Ranking minibinder variants against Zymomonas mobilis ribonuclease H

The target is ribonuclease H from Zymomonas mobilis subsp. mobilis.

Target sequence: MPDSSTQDKIVMIATDGACKGNPGFGGWGALLRYQGHEKAISGSENPTTNNRMELQAVIEALSCLKKPCQIELSTDSKYVMDGLTRWIHGWQKNGWLTAAKKPVKNADLWKQLLALTRQHDIAWKWVKGHAGHPDNERADQLASDAAIALMQQEKA

Starting binder: MKLKIESLEEFNNDGDIWMTLKVKAEDGKSFKAVLDDDGYQAYDSEMPDEELEKVIDQLAKEFPTFEDLKEAYENQ

Structure prediction before any mutation:
Amino acid sequence: MPDSSTQDKIVMIATDGACKGNPGFGGWGALLRYQGHEKAISGSENPTTNNRMELQAVIEALSCLKKPCQIELSTDSKYVMDGLTRWIHGWQKNGWLTAAKKPVKNADLWKQLLALTRQHDIAWKWVKGHAGHPDNERADQLASDAAIALMQQEKA
Amino acid sequence: MKLKIESLEEFNNDGDIWMTLKVKAEDGKSFKAVLDDDGYQAYDSEMPDEELEKVIDQLAKEFPTFEDLKEAYENQ
């Protein structure tokens, strides 16, 4: 069973992305918890997609960390989970190309994410969206609010 | 070569659409693939790389669209 002092040394991360339209105004959000402290971060982009913002959220959360950490990262993105656990090894082997010899979709973000994941010890947790997971609900709100704020700013 | 689509899942993240599939060839070897707007990508293959490349090209020619792939699976 886990040692309680070991649990205190794990960085807990929840991430989410949002986008109004596809492509459209996007936002990403993350909540980081460590030893009773929390940090909320968010950002926005236009134009973008939901899958790009879900990737960006993880990238930005991991980029906050100044040194190697033990991490438990939760996301409701099946796309992020499948890429990290199933697809990414093949992409590295074949040079990040599809059968049509096009770059893998979102290859720019996948490459950034992969480099960051190598710096840490990460346990990935898939959570079902809207299932009462408080930190992921907060991350979702951060992402949605960021997308809406950008949309309001760019209104002429 | 004859290919059988053993499973197909469709995913839609608010307009971001992709499909994952498991494919079995006549010789019993299998692989998995993902299809999105940019084409097919294989993973978890039992085939040598050179053979897989040819089979993926065949798959992409036979079922170039989401609709083609769905119809093929539903009609098997």

Every structure and outcome here is a prediction model's view of the interface, not a lab measurement.

Step 1 combines D44E and A60E, and the predicted effect on affinity is strongly beneficial. Neither old residue keeps steady contact with the target. Now E44, in a loop, forms a salt bridge with target R86, and E60, on the helix, rests against target A100. Extra reach plausibly helps, though the two contributions can't be separated. This becomes the incumbent, the best design so far and the base for further mutations.

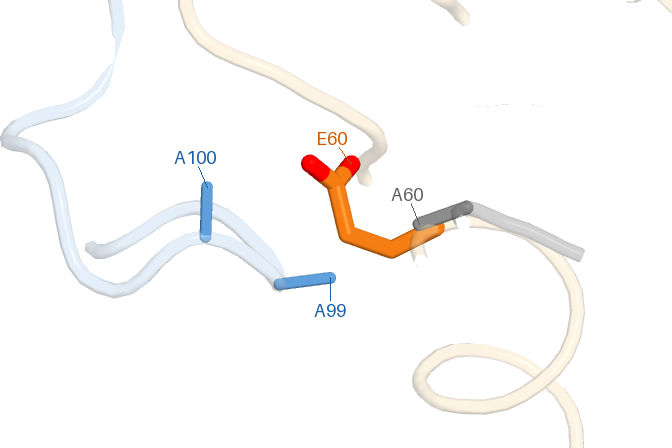
A60E beside target A99 and A100, with the old side chain gray, the new one orange and target residues blue. Only one of the repeated predictions is pictured each time, with dashes for its possible hydrogen bonds; some don't hold up in repeat predictions, and the text doesn't count them.

In step 2, given K32E, D38M and G39N, the binder will likely bind slightly better. On strand 3, E32 turns a like-charge pairing with target R86 into a salt bridge. In the loop, M38 gives up the aspartate's contacts with target T98, K102 and K105, while N39 only grazes the target. Gains and losses may nearly cancel. All three mutations carry forward.

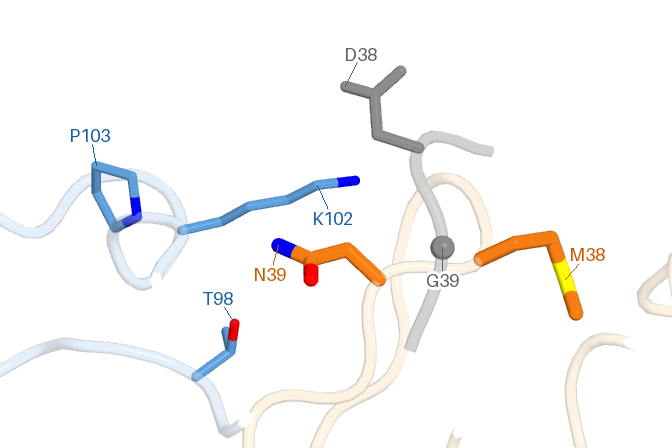
D38M and G39N near target T98, K102 and P103, with the old binder laid onto the new pose.

Step 3, with Q41S, Y43F, E51K and D57S, is predicted to be affinity-preserving. On strand 4, the short S41 only brushes target W91, T98 and V104, where glutamine packs well. F43 loses the hydrogen bond to target R86 but lies against R86 and W87. Binder positions 51 and 57 make no steady contact either way. A backbone hydrogen bond gained between binder Y40 and target A99 may offset the losses. The incumbent stays.

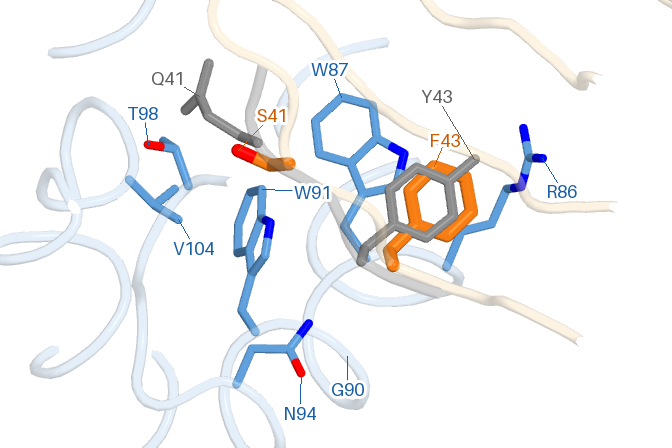
Y43F and Q41S with target R86, W87, G90, W91, N94, T98 and V104.

Step 4 brings D36E, M38N and Q41T, and the modelled interaction is about as strong as before. The longer E36 reaches from its loop to hydrogen bond with target Y79 while still touching K105. T41 keeps the packing against target W91, T98 and V104 but drops the glutamine's hydrogen bonds, and binder position 38 remains disengaged. It looks like an even trade, and nothing is kept.

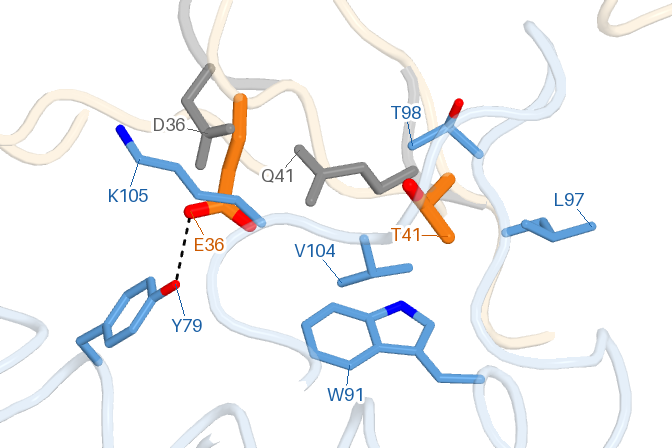
Q41T and D36E with target Y79, W91, L97, T98, V104 and K105.

After E32K and N39G in step 5, the binder is expected to bind far more loosely. The mutations remove the acid that pairs with target R86 and a loop side chain that hardly meets the target. No reliable pose emerges, so there are no new contacts to explain the size of the drop or assign blame. The incumbent stands.

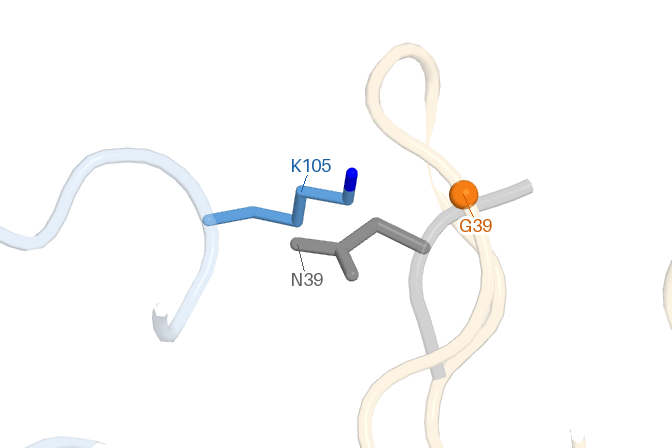
N39G and target K105, with the old binder laid onto the new pose.

With D14G, D36E, N39G and Q41T, the step 6 variant behaves as an improved binder in the prediction. Where D14 only skims target N22 and N50, the G14 backbone hydrogen bonds to both, perhaps because glycine lets the loop settle closer. E36 again bonds to target Y79, T41 bonds to target W91, and G39 stays marginal. Since D36E and Q41T also appear in the neutral step 4, the glycines may matter, but neither is tested alone. All four carry forward.

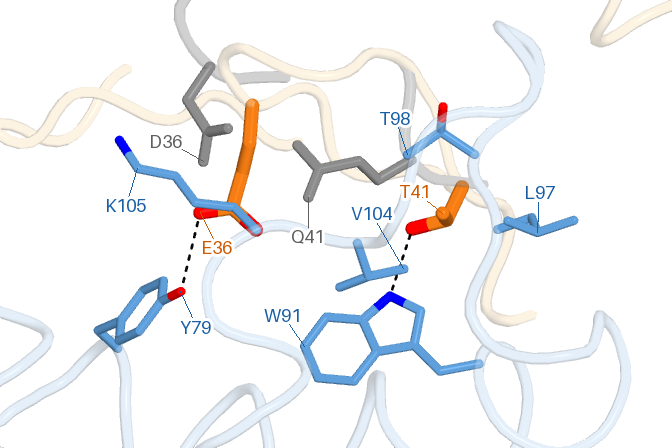
Q41T and D36E among target Y79, W91, L97, T98, V104 and K105.

Step 7 tries G14N and D49E, with no effect on affinity expected. N14 keeps the backbone bond to target N22 and still hydrogen bonds to N50, so glycine isn't the only way to engage this pair. On the helix, E49 preserves the salt bridge to target K93, suggesting that either acid can reach it. The incumbent is unchanged.

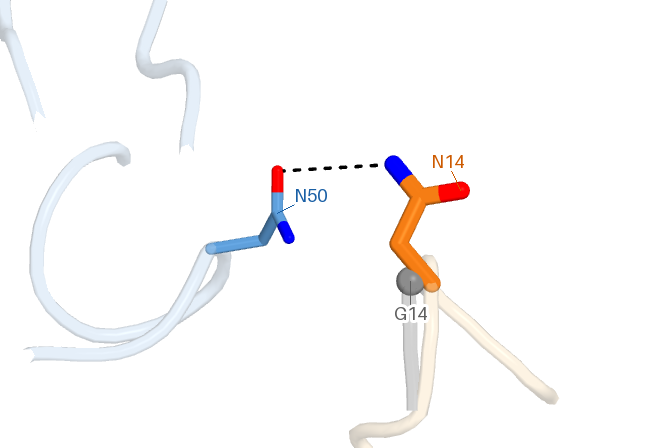
G14N next to target N50.

If the binder gets G14H, E36Y, M38S and Y40A, as in step 8, it is predicted to bind much worse. In the incumbent, these positions hydrogen bond to target N22, N50, Y79, T98 and A99, mostly through the binder's backbone. Altering several anchors together may upset the shape that presents them, but the variant has no trustworthy pose to check that against. It is dropped.

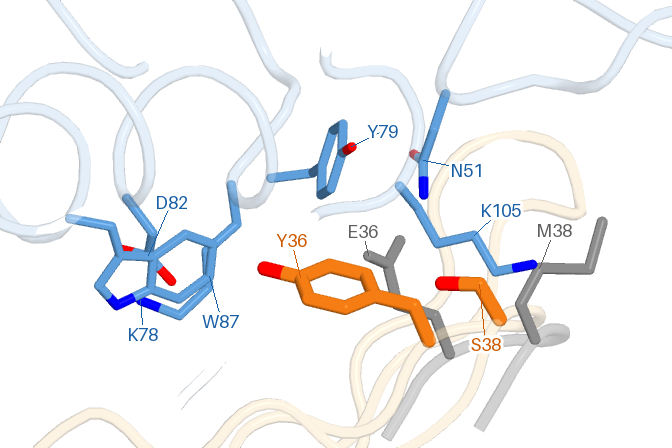
E36Y and M38S with target N51, K78, Y79, D82, W87 and K105, the old binder laid onto the new pose.

Step 9, carrying E36Q, Y40S, A42Q and Y43D, is computed to be sharply affinity-lowering. It neutralizes the acid beside target K105, takes two aromatic rings off strand 4, and enlarges a residue close to target G90 and N94. Losing the ring that covers target R86 and W87 is a plausible cost, although the binder can't be placed with confidence and the cause stays open. None of these is kept.

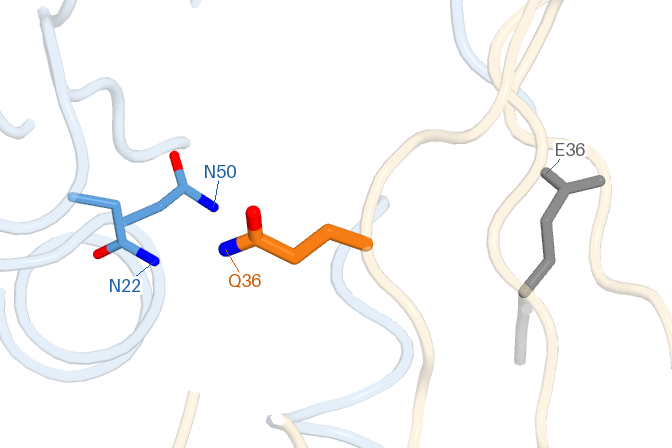
E36Q with target N22 and N50, the old binder laid onto the new pose.

Step 10 introduces V34A, M38S, Y43F and E60W, and the predicted interaction is undermined. A34, on strand 3, still meets target W87 but offers less nonpolar surface. S38 exchanges packing against target K102 and K105 for a hydrogen bond to the P103 backbone. F43 loses its bond to target R86, while W60 touches the same target alanines, A99 and A100, as the glutamate. Binder G14 and E36 also lose their respective bonds to target N50 and Y79, so small losses may be adding up. The incumbent holds.

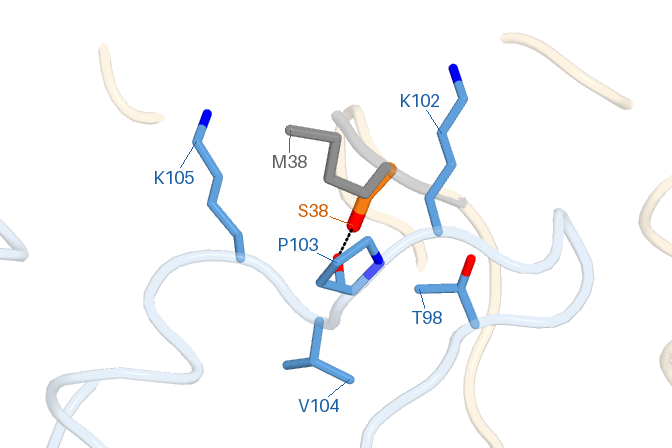
M38S beside target T98, K102, P103, V104 and K105.

After step 11's E32K, M38N and I56M, the binder is predicted to bind slightly tighter. N38 retains the backbone bond to target T98 and adds a hydrogen bond to the P103 backbone, a good job for a small amide. On the helix, M56 loosens the contact with target A99. K32 puts a like charge near target R86 again, but binder E44 now forms a salt bridge with that arginine. This may help explain why E32K is tolerated here, although step 5 also has E44, so the wider context probably matters. All three join the incumbent.

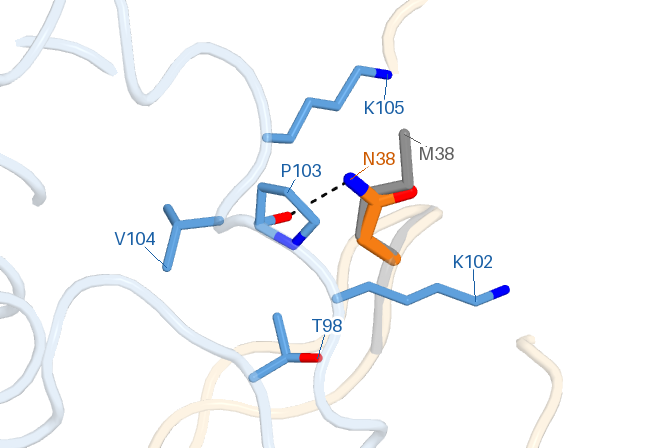
M38N beside target T98, K102, P103, V104 and K105.

With F11H, T41S and Y43F, step 12 is modelled as equivalent to the incumbent. On strand 1, H11 loses the contact with target K78. S41 keeps the hydrogen bond and packing with target W91 but lets go of T98. F43 covers target R86 and W87 just as tyrosine does, suggesting that the hydroxyl is dispensable here. The mutations aren't adopted.

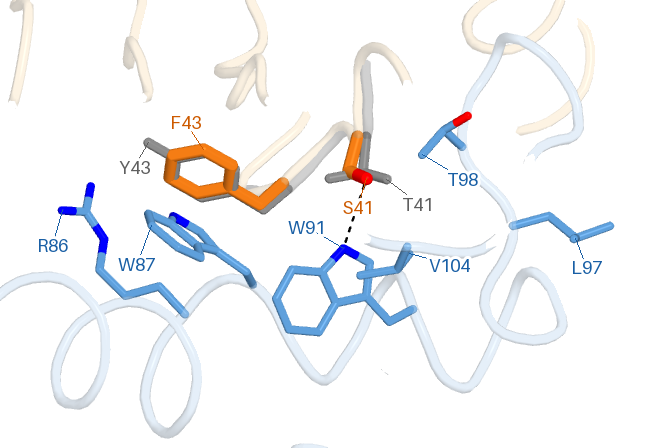
T41S and Y43F with target R86, W87, W91, L97, T98 and V104.

Step 13 pairs W18V with N38L, and the expected effect on affinity is detrimental. On strand 2, V18 still touches target Y79 and W87, but has far less surface to offer than an indole. Leucine's side chain can't make the hydrogen bond to target P103. Binder G14 also loses its bonds to target N22 and N50, and binder D16 its bond to N22. Either mutation could be responsible, and both are discarded.

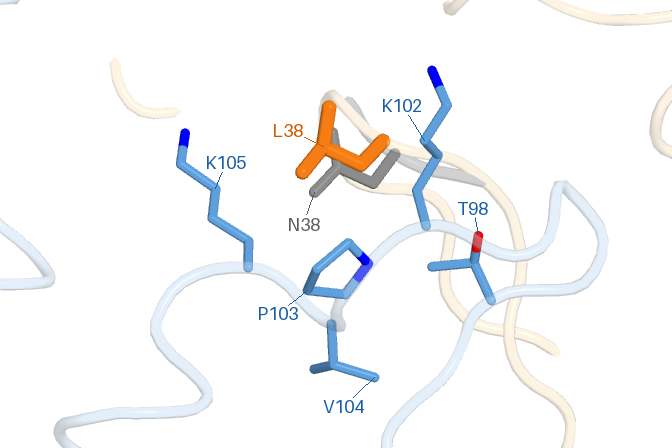
N38L beside target T98, K102, P103, V104 and K105.

Given F11Q, D49Y and M56I in step 14, the binder is predicted to bind about the same. Q11 leans on target K78 as phenylalanine does, so that contact doesn't need a ring. Y49 gives up the salt bridge to target K93, while I56 restores packing against target A99. These changes may offset each other or simply matter little, and the incumbent remains.

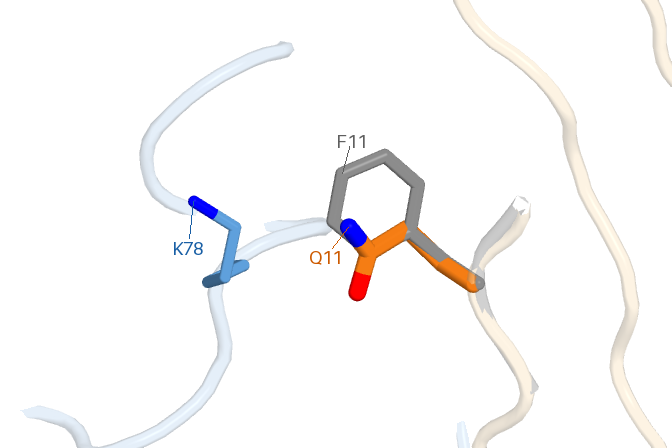
F11Q next to target K78.

The best design overall is the one from step 11, with a confidently predicted interface and a ranking far above the start. Its net mutations are D14G, D36E, D38N, Q41T, D44E, I56M and A60E.

Final binder: MKLKIESLEEFNNGGDIWMTLKVKAEDGKSFKAVLEDNGYTAYESEMPDEELEKVMDQLEKEFPTFEDLKEAYENQ

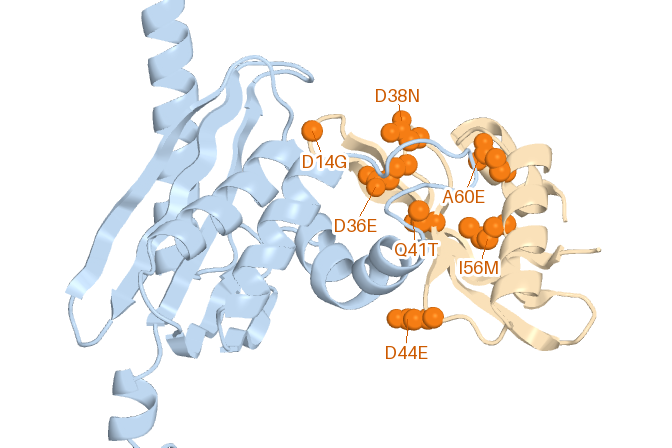
The final complex, with the target pale blue, the binder pale orange and side chains that differ from the start as orange spheres.

For this target, the predictions favor a nonpolar center surrounded by polar contacts. Binder W18, V34 and an aromatic residue at 43 cover target Y79, R86 and W87, while threonine or serine at binder position 41 suffices against target W91. On one side, binder N13, D16 and glycine or asparagine at 14 hydrogen bond to target N22, T49, N50 and N51. On the other, binder E36, D37, N38 and the Y40 backbone engage target Y79 and the loop from T98 to K105. The predictions also favor the glutamate pair at binder positions 44 and 60, reaching target R86 and A100.

Binder positions 11, 49 and 56 look more forgiving, and the preferred charge at 32 seems to depend on context. The predictions argue against shrinking the binder's central side chains at 18, 34 and 43, or replacing Y40 with something small, with the caveat that each of those changes is only seen alongside other mutations.